# Design review: a minibinder against a YdhG-like protein

The target is a bacterial YdhG-like domain-containing protein. Its site spans strands, loops and a helix, mixing aromatic and aliphatic side chains with histidines and basic residues.

Target sequence: MKTEIIDYNNSQNSTDKAVCDRIASIIDDHLIDAESKIWHAHPVWLLNGNPIVGYSKQKAGIRLMFWSGADFDEEGLNVIGKKFRDASIFYCSLSEINTEDIMRWLKKSREIQWDYKNIVKRKGRLEKLDASGFTE

Starting binder, 82 residues: SDEALEELEDLIYDAWQSPLADGYKEEAEEIFAIFIDIYKEVTTDKKKIKKFLKLMKEMKEKGLSPDEIKEKLEKFKKKLKQ

Predicted structure:
């Protein structure tokens, strides 16, 4: 786990820290080839520069968000983005985390990606990537 | 050259507030849409690209509020039409 993500997690209260640490550990174990960093003040994991998954503390709890999660066909990701293809779930405690769900979502996130990396170059259009990493 | 355009694209992308950010709302989406509208207007004109780059660097340096950013962008956008 990258130091700046550890520092983010350690800045949380004890309950939220436990949630963040568990989420970050699962992501690190299942996206071993991802770059991780603090982006816009919250942890983010990227594949080839494209944002895949991240989390942040919000009023409702720790929000786990997949940038392309609206297409995963996963009812557990029940907070759907309005303008983009993101989908999220909130956790208020460690006991709410279903590890198998997060593992399955991480698998889907490799194969189902929208091209956020190039959204400006494409003049605000969000385009879907194929399995080869090219736009469809 | 494409260097100025790529720098502009990077600055707009970095200014795009993540939908994961706390307090991310319709205001952040409105500001991003204005960035994109201006980007579309300037992409083929190197002088306009450099003017927009200068504005973005000034706004980033001053640490403006969302409302202040929106006002400056709207003024710049109107200036491009005339």

At the start, the binder's first helix meets target Trp39, His40 and His42, with binder Pro19 and Leu20 on the strand surface around target Arg63 and Met65. Both the first and second helices touch target Ile119 and Val120.

All structures, and all verdicts on whether a mutation helps binding, are computed rather than measured. Each step is made on the running best, initially the starting design, and compared with it.

## 1. Position 14

Changing aspartate 14 to tyrosine is predicted to be damaging. This first-helix position keeps its backbone hydrogen bond to target His40, and the ring adds contact with target Trp39. However, binder Tyr13 leaves target Ile119 and binder Ser18 leaves target His40, suggesting that the bulk unsettles its neighbours.

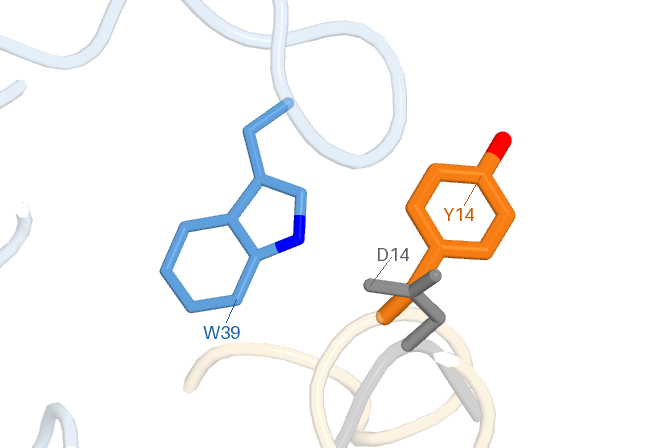
Aspartate 14 to tyrosine beside target Trp39, with the old side chain gray, the new one orange and the target blue. In every panel, a dashed line is a polar contact in that particular model; the text goes by what most predictions agree on, which may be fewer bonds.

## 2. Positions 20 and 36

Leucine 20 to threonine with isoleucine 36 to aspartate comes out far behind in the prediction. Leu20 lay against target His42, Met65 and Trp67, and second-helix Ile36 against target Val120, Lys123 and Gly124. The variant cannot be placed reliably, so lost hydrophobic packing is only a plausible cause.

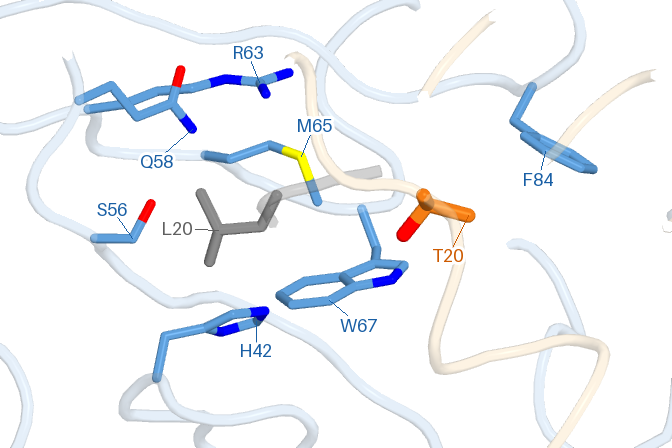
Leucine 20 to threonine, overlaid on the earlier pose, near target His42, Met65 and Trp67.

## 3. Positions 9 and 32

Glutamate 9 to isoleucine plus phenylalanine 32 to leucine is predicted to be severely damaging. Glu9 touched target Val120 and Lys121, while Phe32 spanned target Phe84, Ile119 and Val120. Leucine may fill that space poorly, but no trustworthy pose is available to check.

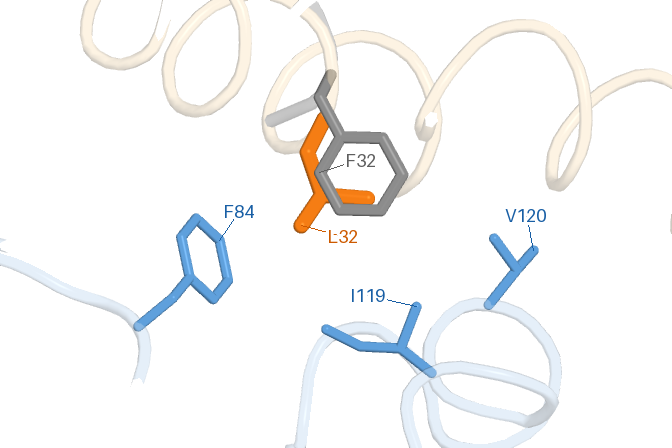
Phenylalanine 32 to leucine, with target Phe84, Ile119 and Val120.

## 4. Position 39

The mutation of tyrosine 39 to glutamate falls far behind in the prediction. The second-helix ring rested on target Val120 and Lys123; glutamate offers only a salt bridge to that lysine. Binder Tyr13 also loses target Ile119, and binder Leu20 loses target Arg63. Charge pairing seems a poor substitute for aromatic packing here.

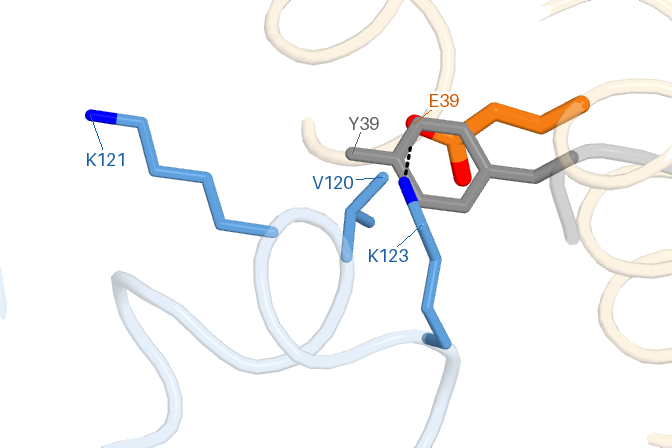
Tyrosine 39 to glutamate, with target Val120, Lys121 and Lys123.

## 5. Positions 20 and 40

Together, leucine 20 to lysine and lysine 40 to arginine are predicted to be very damaging. Arg40 stays against target Lys123 and adds a hydrogen bond to its backbone. Lys20 gives up leucine's broad contacts and merely grazes target His40, while binder Trp16 and Pro19 lose their backbone hydrogen bonds to the target. A positive charge probably suits the partly hydrophobic surface beside target Arg63 badly, though neither mutation is tested alone.

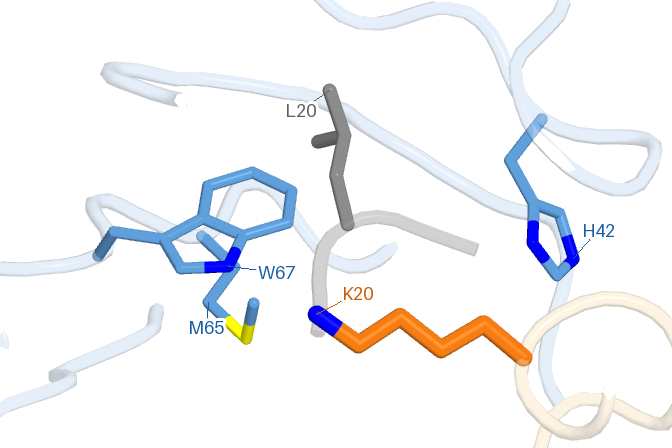
Leucine 20 to lysine, with the old binder overlaid on the new pose, near target His42, Met65 and Trp67.

## 6. Positions 9 and 24

Glutamate 9 to phenylalanine with tyrosine 24 to alanine ends far behind in the prediction. Glu9 lay along target Val120 and Lys121, whereas Tyr24, in a binder loop, only brushed target Phe84. No dependable pose emerges to explain the loss, although step 3 also put a hydrophobic residue at position 9.

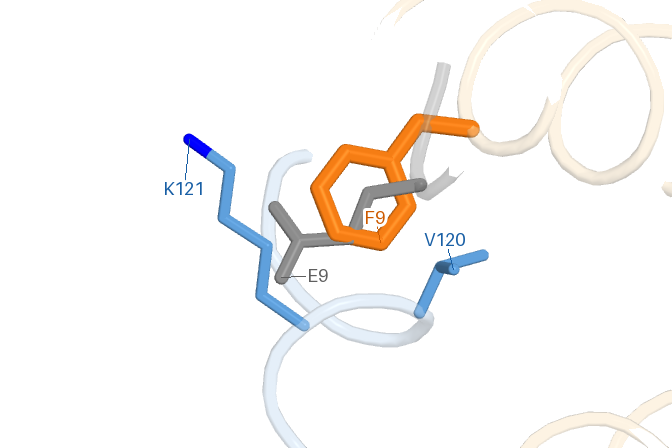
Glutamate 9 to phenylalanine, with target Val120 and Lys121.

## 7. Positions 20 and 39

Leucine 20 to histidine with tyrosine 39 to phenylalanine is predicted to be tolerated, leaving the running best unchanged. His20 keeps only target His42 and Met65 from leucine's contacts, perhaps because a neutral ring can still pack there. Phe39 retains target Val120 and Lys123, so that packing appears not to need the hydroxyl.

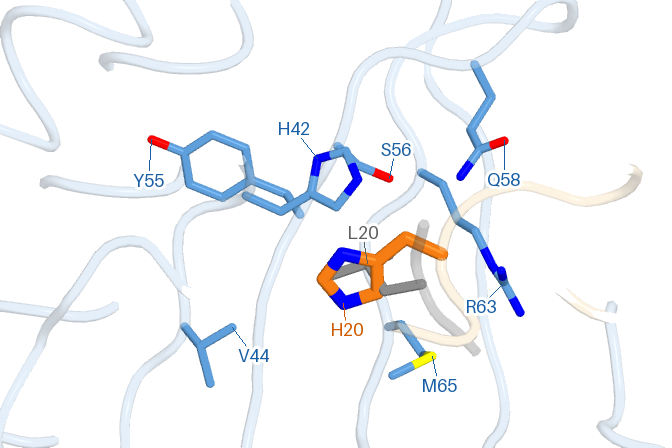
Leucine 20 to histidine among target residues including His42, Arg63 and Met65.

## 8. Position 22

Mutating aspartate 22 to histidine comes out behind in the prediction. Asp22, late in the first helix, touched target Gln58; histidine finds no lasting partner. Binder Leu20 also loses target His42 and binder Phe32 loses target Val120, so the cost may be spread across the interface.

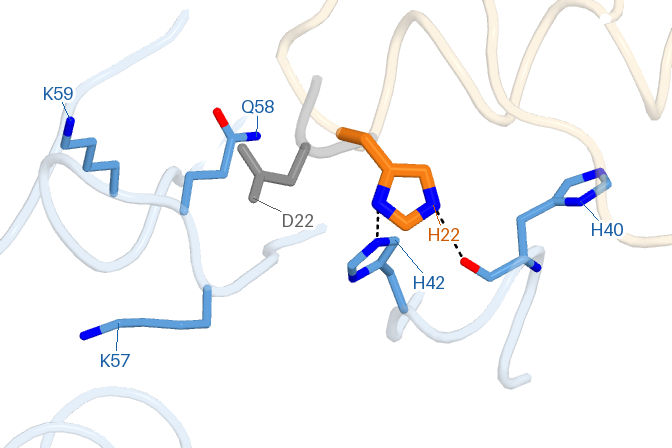
Aspartate 22 to histidine, near target His40, His42 and Gln58.

## 9. Positions 29 and 39

Glutamate 29 to glutamine with tyrosine 39 to phenylalanine comes out about level in the prediction and is not kept. Glu29 rested against target Lys83, which glutamine hardly reaches, and Phe39 holds target Lys123 but not Val120. Binder Ser18 moves from target His40 to Trp67. These shifts are apparently minor or offsetting.

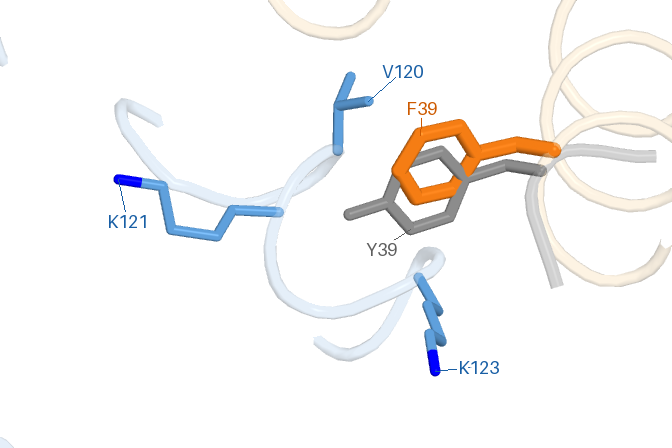
Tyrosine 39 to phenylalanine, with target Val120, Lys121 and Lys123.

## 10. Position 19

Changing proline 19 to lysine is predicted to be highly damaging. Proline sat against target Met65 and Asp86 and made a backbone hydrogen bond to target Arg63. Lysine keeps no stable contact, and binder Leu20 loses target His42 and Gly54. The compact, rigid proline may help seat its neighbour in this pose.

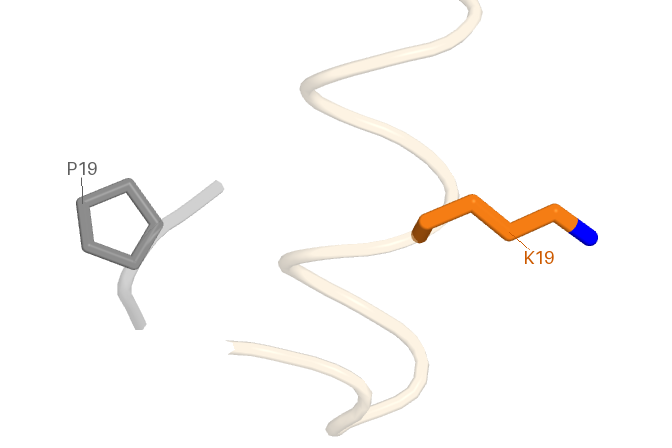
Proline 19 to lysine, with the old binder overlaid on the new pose and no target residue near enough to draw.

## 11. Positions 20 and 32

The prediction puts leucine 20 to aspartate with phenylalanine 32 to tryptophan behind the running best. Asp20 hydrogen-bonds to target His42 and touches target Met65, but sheds leucine's other contacts. Trp32 keeps target Ile119 and Val120 while losing Phe84. Either loss of packing could be responsible.

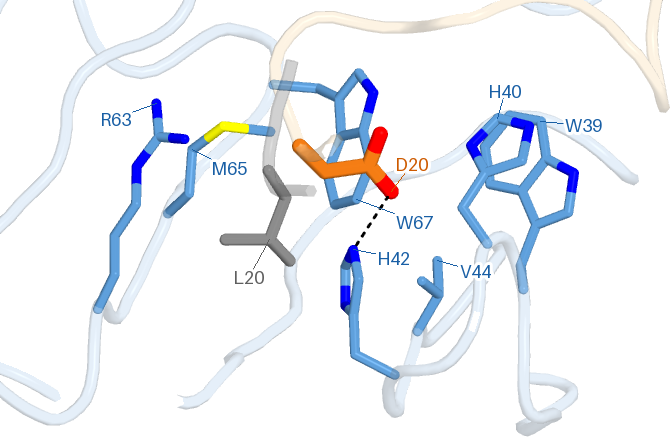
Leucine 20 to aspartate, near target His42, Met65 and Trp67.

## 12. Positions 21 and 36

Alanine 21 to glutamate plus isoleucine 36 to leucine is predicted to be damaging. Alanine scarcely met target His42 and Gln58, whereas glutamate hydrogen-bonds to target His40. Leu36 keeps isoleucine's partners. Meanwhile binder Leu20 loses target Arg63 and binder Phe32 loses target Ile119. These mixed changes do not clearly explain the result.

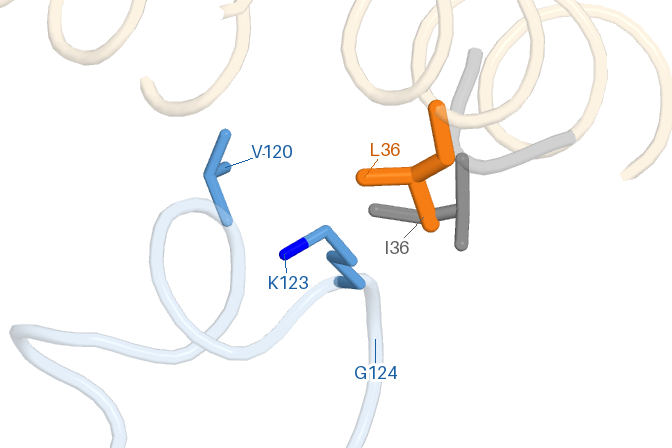
Isoleucine 36 to leucine, with target Val120, Lys123 and Gly124.

## 13. Positions 16 and 21

Tryptophan 16 to leucine with alanine 21 to leucine is predicted to be advantageous, and both mutations enter the running best. Trp16 reached target His40, Phe84, Tyr116 and Ile119; Leu16 keeps only Phe84. Where alanine made little contact, Leu21 nestles against target His40, His42, Val44, Met65 and Trp67, with backbone hydrogen bonds to target Ser56 and Gln58. It thus assumes much of binder Leu20's former role.

The pose shifts. Binder Pro19 leaves target Arg63 and Met65, binder Tyr13 trades target Ile119 for Tyr116 and a hydrogen bond to the Gly49 backbone, and binder Asp14 hydrogen-bonds to target Trp39. Hydrophobic packing at position 21 plausibly favors this arrangement, but the smaller residue at 16 may be what permits it.

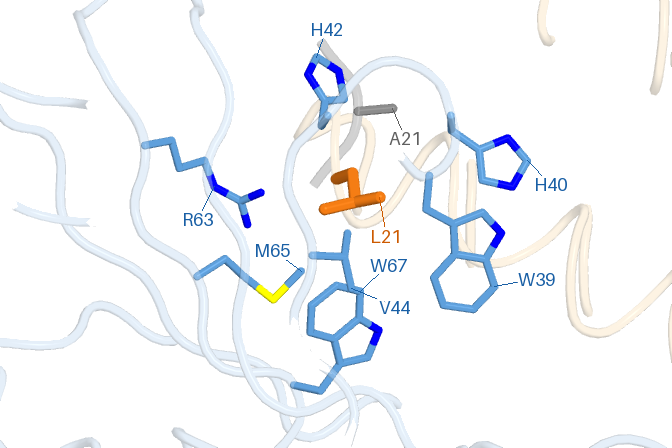
Alanine 21 to leucine, near target His40, His42, Val44, Met65 and Trp67.

## 14. Positions 17 and 39

Glutamine 17 to methionine with tyrosine 39 to phenylalanine comes out far behind in the prediction. Gln17 lay against target Trp39 and hydrogen-bonded to target Trp67; methionine touches both, plus target Tyr116, but lacks that bond. Hydrogen bonds from binder Tyr13 to target Gly49 and binder Asp14 to target His40 also disappear. Phe39 keeps target Val120 and adds Lys123. Methionine is the likelier cause, since Phe39 was tolerated earlier, though in other combinations and before the pose shifted.

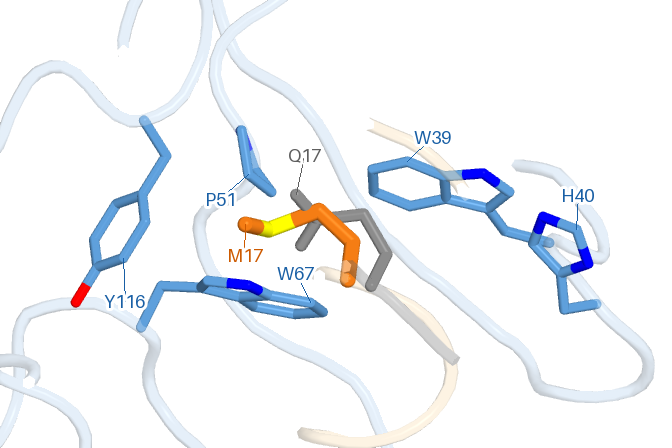
Glutamine 17 to methionine, near target Trp39, Trp67 and Tyr116.

## 15. Position 22

The mutation of aspartate 22 to serine is predicted to be damaging. In the shifted pose, Asp22 hydrogen-bonds to target His42 and makes a backbone hydrogen bond to target Gln58. Serine only skims them, perhaps being too short, and second-helix contacts with target Ile80 and Lys82 are lost.

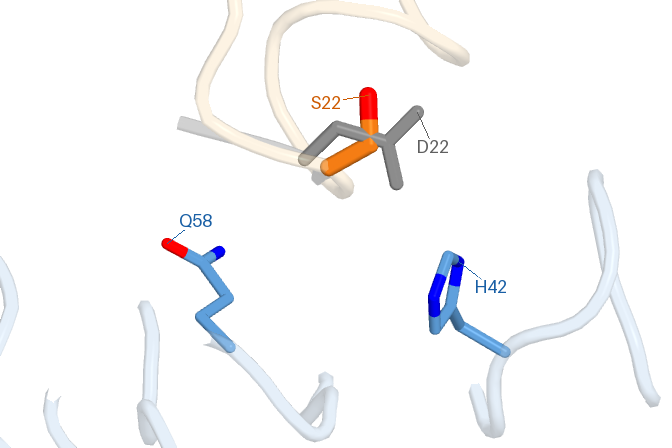
Aspartate 22 to serine, with target His42 and Gln58.

## 16. Position 13

Changing tyrosine 13 to tryptophan comes out behind in the prediction. Both rings lie against target Trp39, Tyr116 and Lys117, and tryptophan adds target Pro51. Its hydrogen bond, however, goes to the backbone of target Tyr116 instead of Gly49, and binder Phe32 loses target Val120. Tyrosine's geometry may matter more than extra surface.

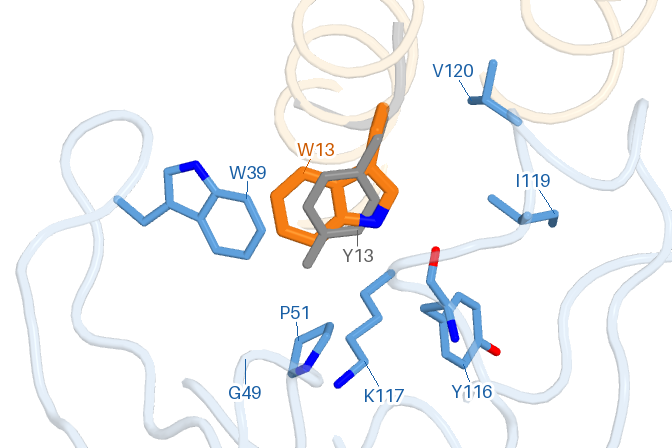
Tyrosine 13 to tryptophan, near target Trp39, Gly49, Pro51 and Tyr116.

## 17. Position 22

Mutating aspartate 22 to asparagine comes out ahead in the prediction and joins the running best. Asparagine keeps the hydrogen bond to target His42, though not the backbone bond to target Gln58. Binder Leu20 gains target Met65, and binder Leu21 exchanges target His42 for Trp39 and a backbone hydrogen bond to Arg63. Binder Leu16 and Phe32 lose target Phe84 and Val120, respectively. A neutral group with aspartate's reach may let the adjacent leucines settle better.

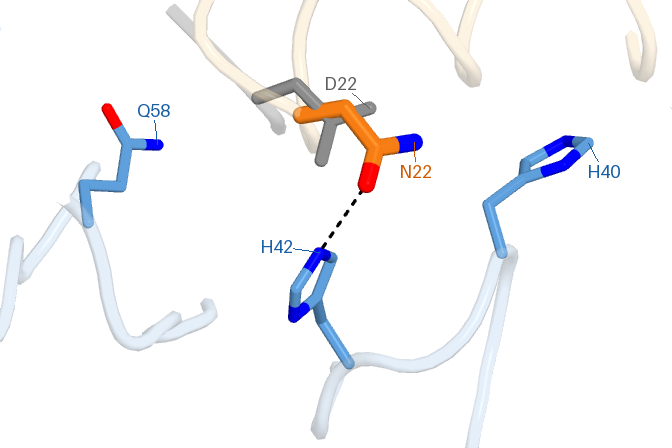
Aspartate 22 to asparagine, with target His40, His42 and Gln58.

## The resulting design

The overall best carries tryptophan 16 to leucine, alanine 21 to leucine and aspartate 22 to asparagine. It comes out far ahead of the start in the prediction, with a confidently modelled interface.

Final sequence: SDEALEELEDLIYDALQSPLLNGYKEEAEEIFAIFIDIYKEVTTDKKKIKKFLKLMKEMKEKGLSPDEIKEKLEKFKKKLKQ

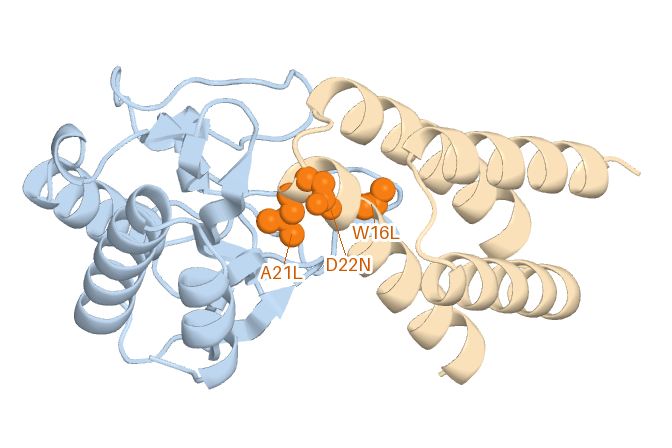
The final complex, with the target pale blue, the binder pale orange and side chains that differ from the start as orange spheres.

## What this target wants

The predictions favor a leucine on the strand surface around target Val44 and Trp67, supplied by binder position 21 in combination with leucine at 16. Around it they favor well-placed hydrogen bonds: binder Tyr13 to target Gly49, binder Asp14 to target Trp39, binder Asn22 to target His42, and probably binder Gln17 to target Trp67.

On the second helix, the favored design sets Glu29 against the target loop from Gly81 to Phe84, and Phe32, Ile36 and an aromatic residue at 39 against the target stretch from Ile119 to Gly124.

In the poses tested, the predictions disfavor tryptophan at binder position 13, tyrosine at 14, lysine at 19, histidine or serine at 22, and glutamate at 39. Charged residues at 20 and hydrophobic ones at 9 also look risky, although that evidence comes only from paired mutations.